# Minibinder variants against the nitrite reductase small subunit

A loop proline, flanked by a cysteine and a leucine, marks the site that this 92-residue minibinder faces on the bacterial nitrite reductase [NAD(P)H] small subunit. All structures and effects on binding described here are computed, and none has been tested by experiment.

Target sequence: MNKGLMINLGPMNQVAVGHGFCFIVKESEIAVFRTRDGNLYAIENKCPHLQGPLADGIIGEGKVVCPLHGHKFDLESGEGSEDGECVKTFNVWEDHNNIMLEYS

Starting binder: SEREIKRFAAKFLLANYREYPNISLDEIAKRQNAYADDQVKLFGLDEDIKKEILKFFSNIKDPVKFEEKRRELIEEKNGTPEDLIELIEELQ

Backbone model:
Amino acid sequence: MNKGLMINLGPMNQVAVGHGFCFIVKESEIAVFRTRDGNLYAIENKCPHLQGPLADGIIGEGKVVCPLHGHKFDLESGEGSEDGECVKTFNVWEDHNNIMLEYS
Amino acid sequence: SEREIKRFAAKFLLANYREYPNISLDEIAKRQNAYADDQVKLFGLDEDIKKEILKFFSNIKDPVKFEEKRRELIEEKNGTPEDLIELIEELQ
């Protein structure tokens, strides 16, 4: 059985290299990041601390920093720097210059 | 680059003003300083880049007009990081 929905989010250029962009998917906010080494990452947009927009955070060394209070999250695992904090991650990949997301 | 620095600074300011519409200029400046420290630590950037981030916001000459215009930008117009950069540069 399929556990997730495959969604085409549109062209890669919606997300600038080195930045994130917030997509609304089935009423959920999902932050998609393009790192300078050419990888894509997708996580919940709302920081679990006080719901800061992770898509607007600085990224580097495989992490994003929430712009509200500086809480950090690993882009691959979703693991936070603070005890008990994590964000859900999503499978995301490029297909024919489009961003594909597995929403579950 | 200077443009990239300004864009991240503007994203930071928009996020904080949207969550805390009544945050004082003093308080948001303190938060920006802490956030710039994370940029230095996370990217391994030198202290000169931190100074450029802080300089971008700290030179506003008419804070009353800035507060009025940024509220309009955020509350009425769904302003972009570029819109905020233009406002800040207009009032420096």

The binder's first helix runs from target H19 and R36, past D56, to that proline, P67, and its neighbor L68. The second helix lies against target I58, I59, G60, V65 and K72. Each mutant is made from and compared with the baseline, meaning the best design so far.

(1) E19A removes a first-helix glutamate that rests against target L68. Should it be adopted, the target is predicted to be held more tightly. The alanine still touches L68, so contacts alone do not explain the gain, though a small neutral group may suit a leucine neighbor better than a carboxylate does. E19A enters the baseline.

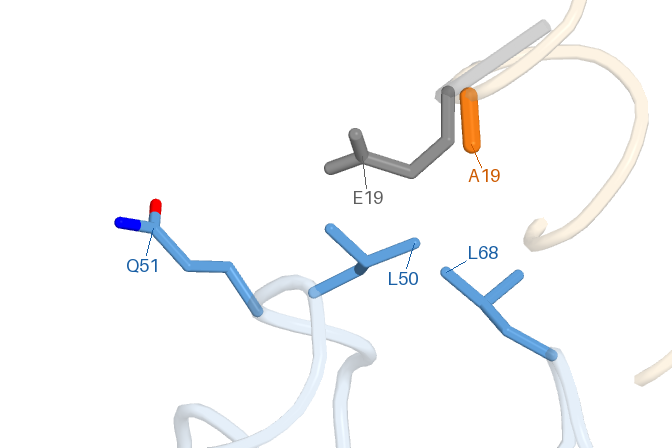
E19A is shown with the old side chain in gray, the new one in orange, and target L50, Q51 and L68 in blue. The close-ups each come from a single predicted structure, whose polar contacts are dashed; some don't hold up in repeat predictions, and the text doesn't count them.

(2) D38E lengthens a second-helix aspartate that forms a salt bridge with target K72. The computed affinity roughly equals that of the baseline. Glutamate makes the same bridge, suggesting that the flexible lysine accommodates an acid of either length. The binder keeps D38.

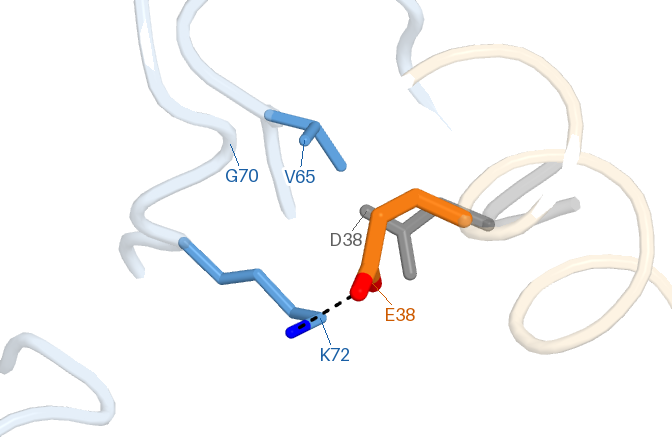
D38E is shown with target V65, G70 and K72.

(3) N16F/L42E replaces binder N16, which hydrogen-bonds to the target P67 backbone and touches L68, and binder L42, which grazes target G60, E61 and V65. With this pair, the binder is expected to grip the target far worse. The mutant cannot be placed reliably on the site. A lost backbone bond or a new acid near target E61 could be responsible, but the two are not separated, and neither replacement is kept.

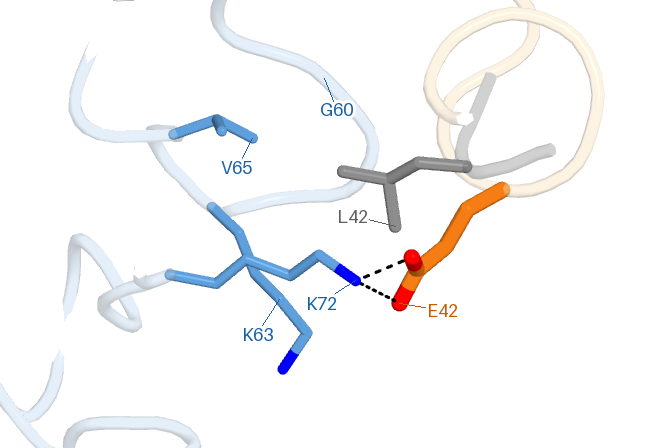
L42E is shown with target G60, K63, V65 and K72.

(4) A15S adds a hydroxyl to an alanine nestled against target P53 and P67. The modeled complex is likely looser than the baseline complex. Serine touches both prolines, but their rings offer no hydrogen-bond partner, so the hydroxyl may shed water without compensation. Alanine stays.

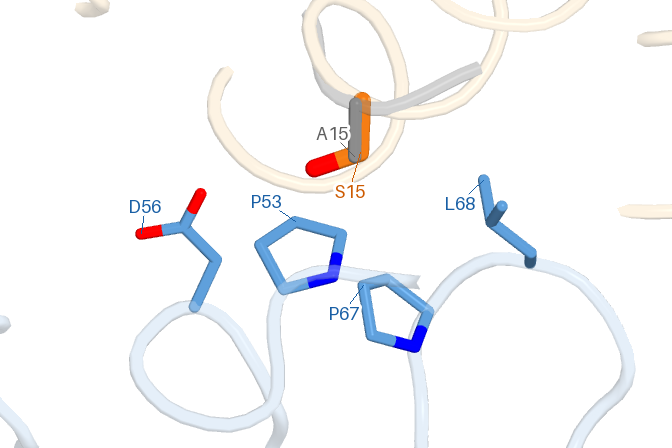
A15S is shown with target P53, D56, P67 and L68.

(5) K11N replaces a lysine that hydrogen-bonds to target H19 and lies against D56. Predicted binding deteriorates versus the baseline. Asparagine keeps the D56 contact but loses the bond to H19, probably for lack of reach, and it brings no positive charge to complement the aspartate. Lysine is retained.

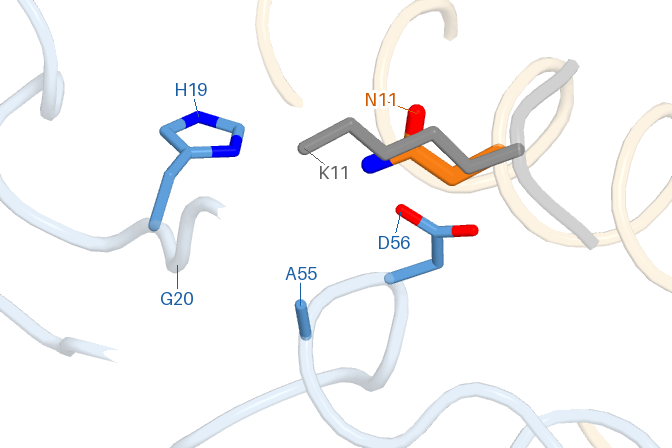
K11N is shown with target H19, G20, A55 and D56.

(6) F12P puts proline in place of a first-helix phenylalanine that sits on target P67. The predicted effect is that binding weakens. The P67 contact survives, but binder R7 leaves target H19, and binder Y20 and Y35 lose their hydrogen bonds to target H69 and the I58 backbone, respectively. New contacts join binder K11 to the target G20 backbone, binder Y20 to target L68, and binder L42 to target K72. Proline lacks the amide hydrogen a helix uses and may shift the whole interface. The baseline keeps F12.

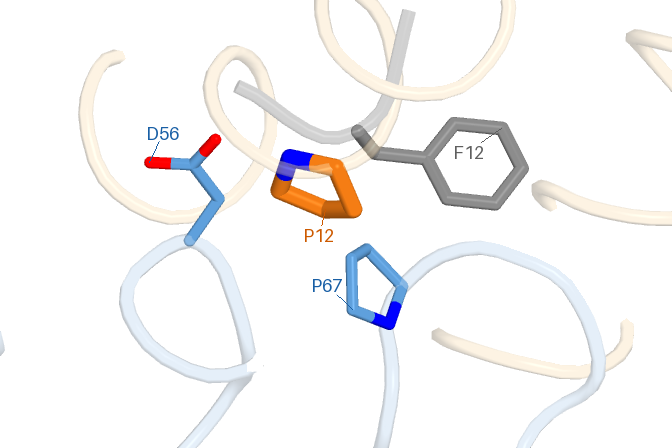
F12P is shown with target D56 and P67.

(7) F43Q exchanges a second-helix phenylalanine that leans on target I58 and I59. Should it be adopted, the target is expected to be held far more tightly. Glutamine trades those contacts for a hydrogen bond to the I59 backbone. Despite its isoleucines, this loop appears to offer a main-chain group that an amide can satisfy and a phenyl ring cannot. F43Q joins E19A in the baseline.

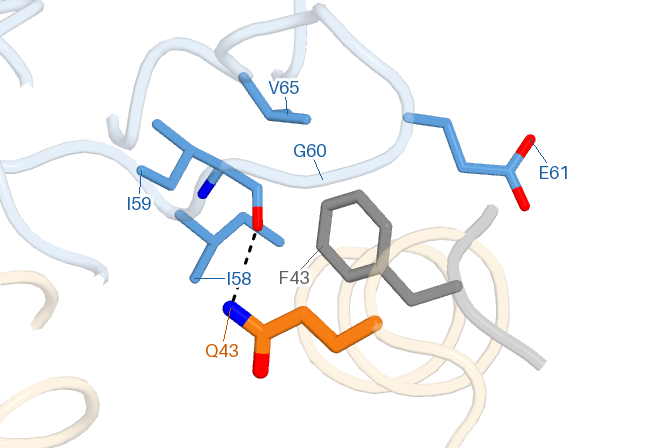
F43Q is shown with target I58, I59, G60, E61 and V65.

(8) F12D substitutes an acid for the ring covering target P67. The predicted affinity trails that of the baseline by a wide margin. No dependable bound arrangement emerges, plausibly because a short, charged side chain is a poor cover for a nonpolar proline. The replacement is dropped.

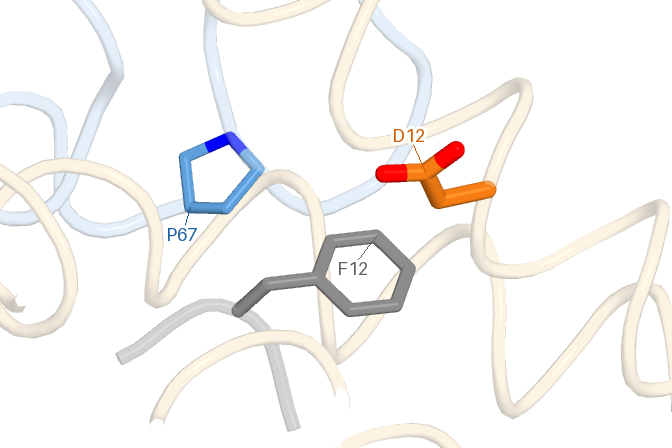
F12D is overlaid on the baseline pose beside target P67.

(9) A15F enlarges the alanine that meets target P53 and P67. With it, the modeled binder grips the target far worse. The ring touches both prolines and target D56, binder K11 gains a salt bridge to D56, and binder Q43 reaches target I58. However, target H19 loses its contact with binder R7 and its hydrogen bond with binder K11. The extra bulk may lever the first helix away from H19, a cost the added contacts would not repay. Alanine remains.

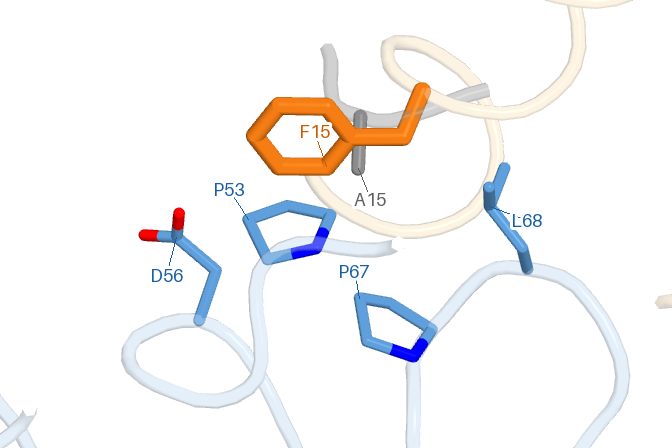
A15F is shown with target P53, D56, P67 and L68.

(10) F8V/D38I alters both the phenylalanine lying against target H19 and I58 and the aspartate paired with target K72. This complex is predicted to be much looser than that of the baseline, and its geometry is uncertain. Valine offers less surface than the ring and isoleucine cannot form a salt bridge, so either may contribute. The pair is set aside.

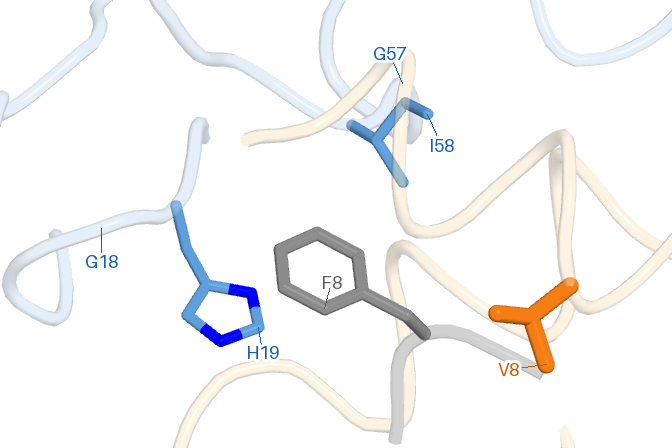
F8V is overlaid on the baseline pose beside target G18, H19, G57 and I58.

(11) F8R changes only the phenylalanine against target H19 and I58. Computed binding deteriorates sharply versus the baseline. Arginine touches H19 and hydrogen-bonds to it and to the target G18 backbone, but gives up I58, while binder R7 loses its contact with H19 and binder K11 its bond to it. The new polar bonds apparently cannot make up for the lost packing and displaced neighbors. F8 is kept.

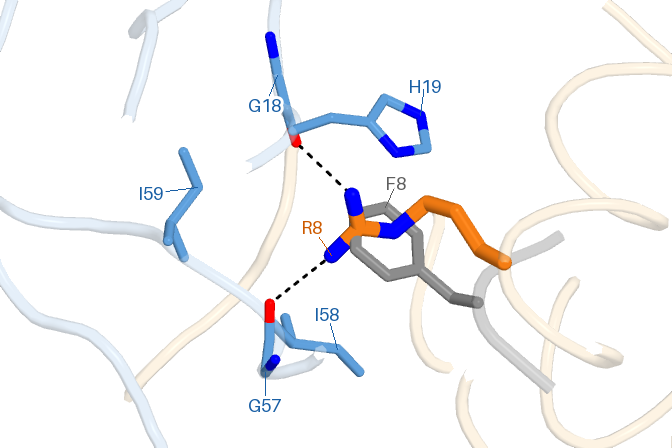
F8R is shown with target G18, H19, G57, I58 and I59.

(12) E4Y replaces a glutamate that touches and hydrogen-bonds to target H19 and forms a salt bridge with R36. The expected effect is that binding gets neither appreciably stronger nor weaker. Tyrosine lies against both residues and hydrogen-bonds to R36, which may offset the interactions it gives up. The baseline is unchanged.

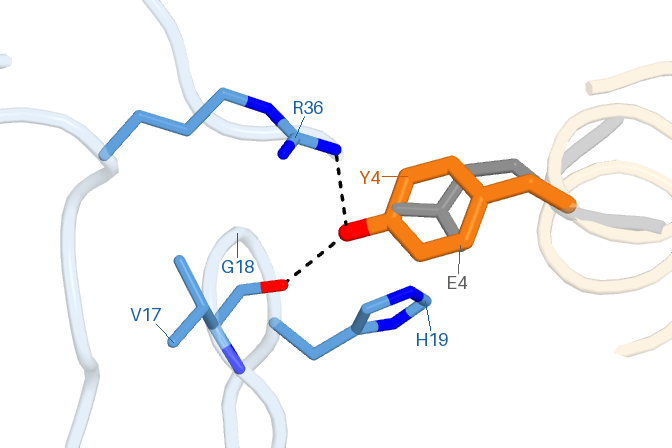
E4Y is shown with target V17, G18, H19 and R36.

(13) R31Q/L42K changes binder R31, in only marginal contact with target L68 and H69, and binder L42, which now rests on target G60 and E61. With both replacements, the binder is predicted to grip far worse. No trustworthy placement is found, so contacts cannot explain the loss or assign it to either position. Neither is carried forward.

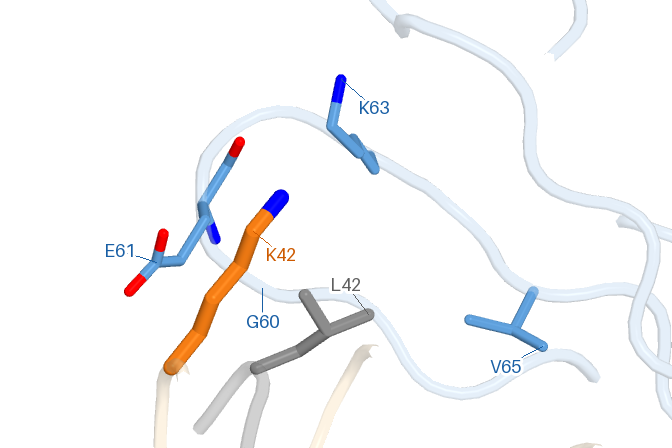
L42K is overlaid on the baseline pose beside target G60, E61, K63 and V65.

(14) D38F puts an aromatic ring in place of the aspartate that pairs with target K72. The complex is expected to be far looser than with the baseline, and the model settles on no convincing arrangement. Since glutamate is tolerated here, loss of the negative charge is a reasonable explanation, although the ring's bulk may also matter. Aspartate stays.

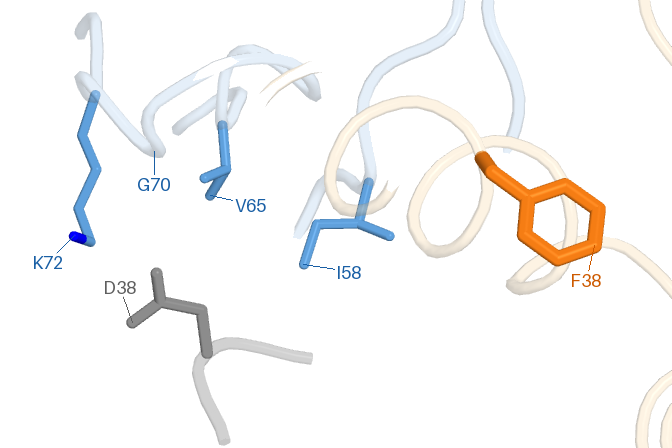
D38F is overlaid on the baseline pose beside target I58, V65, G70 and K72.

(15) E4D/R7V shortens two first-helix residues, the glutamate engaging target H19 and R36 and the arginine lying against H19. Predicted binding improves over the baseline. Aspartate preserves the hydrogen bond and the salt bridge, valine still touches H19, and binder F8 gains contact with target G57. Shorter side chains may let the helix sit closer, though neither replacement can be credited alone. Both enter the baseline.

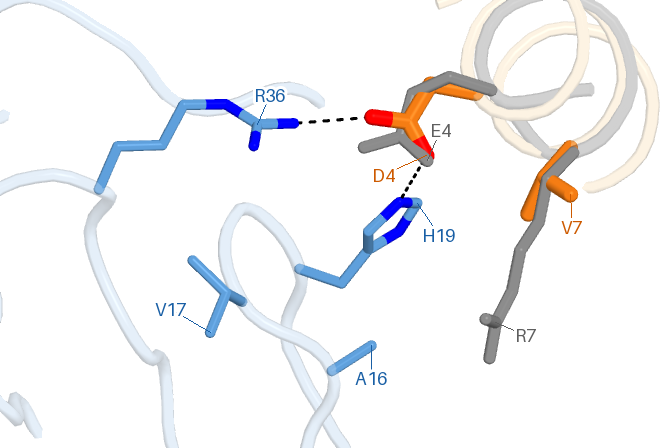
E4D/R7V is shown with target A16, V17, H19 and R36.

(16) Y35L replaces a tyrosine that touches target I58, V65 and P67 and hydrogen-bonds to the backbones of I58 and V65. Binding is predicted to weaken. Leucine retains only the packing against I58, and binder F12 loses touch with target P67. The tyrosine seems both to anchor the second helix and to support the ring on the first, and it is retained.

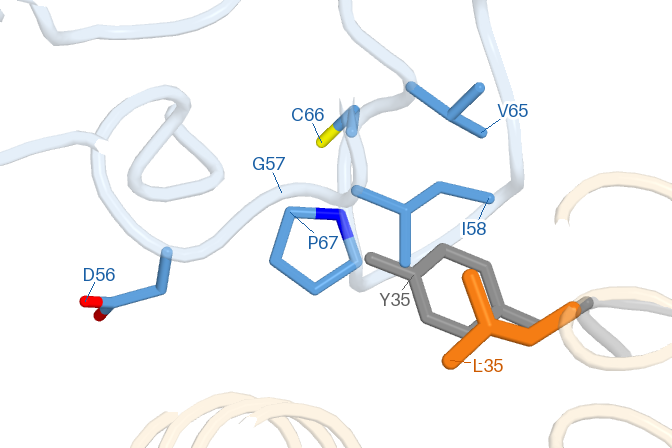
Y35L is shown with target I58, V65, C66 and P67.

(17) F12H swaps the phenyl ring on target P67 for an imidazole. Should it be adopted, the target is predicted to be held far more weakly. The mutant has no well-defined position on the target. Taken with the proline and aspartate results, this suggests that the position needs a large nonpolar face and that aromatic character alone is insufficient. Phenylalanine stays.

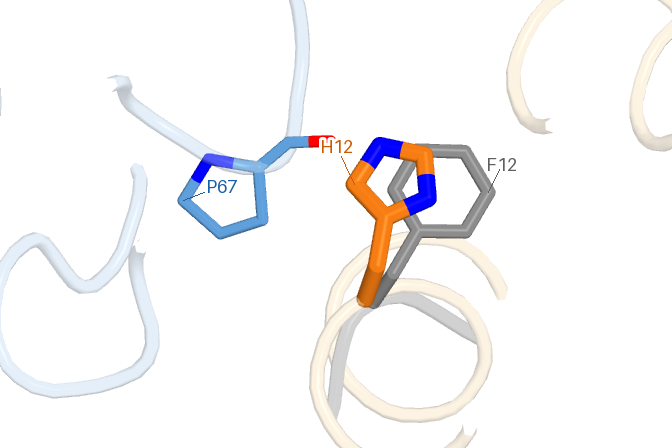
F12H is overlaid on the baseline pose beside target P67.

The best design of the series carries E4D/R7V/E19A/F43Q. It is predicted to bind far better than the starting binder, and its interface is modeled with confidence.

Final binder: SERDIKVFAAKFLLANYRAYPNISLDEIAKRQNAYADDQVKLQGLDEDIKKEILKFFSNIKDPVKFEEKRRELIEEKNGTPEDLIELIEELQ

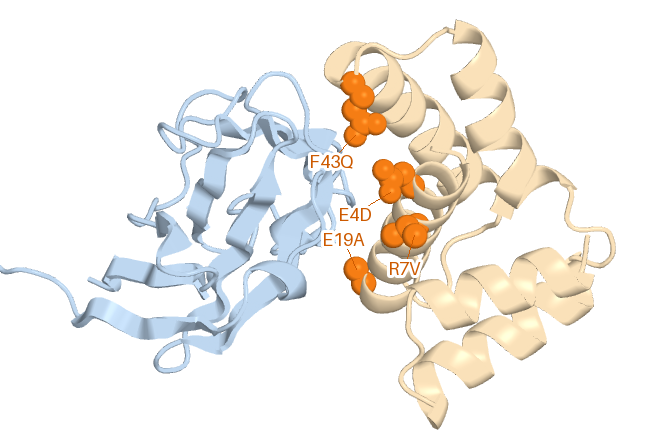
The whole final complex is shown with the target in pale blue, the binder in pale orange, and the side chains that differ from the start as orange spheres.

Against this target, the predictions favor a nonpolar center on the binder: F12 on target P67, F8 across target H19, G57 and I58, and a small A15 against target P53 and P67. Around it, they favor side chains that hydrogen-bond to the target backbone, namely binder Y35 to I58 and V65, and binder Q43 to I59, the source of the largest predicted gain. Binder N16 and L42 also contact the target, but they are varied only in pairs, so their separate worth is unknown.

Toward the edges, the predictions favor an acid at binder position 38 for target K72, a lysine at 11 for target H19 and D56, and alanine over glutamate at 19 beside target L68. Binder position 4 accepts either an acid or tyrosine against target H19 and R36, and fares best as aspartate together with valine at 7. The choices to avoid in the binder are polar residues or proline at 12, arginine at 8, a hydroxyl or a bulky ring at 15, asparagine at 11, leucine at 35, and a large nonpolar group in place of the acid at 38.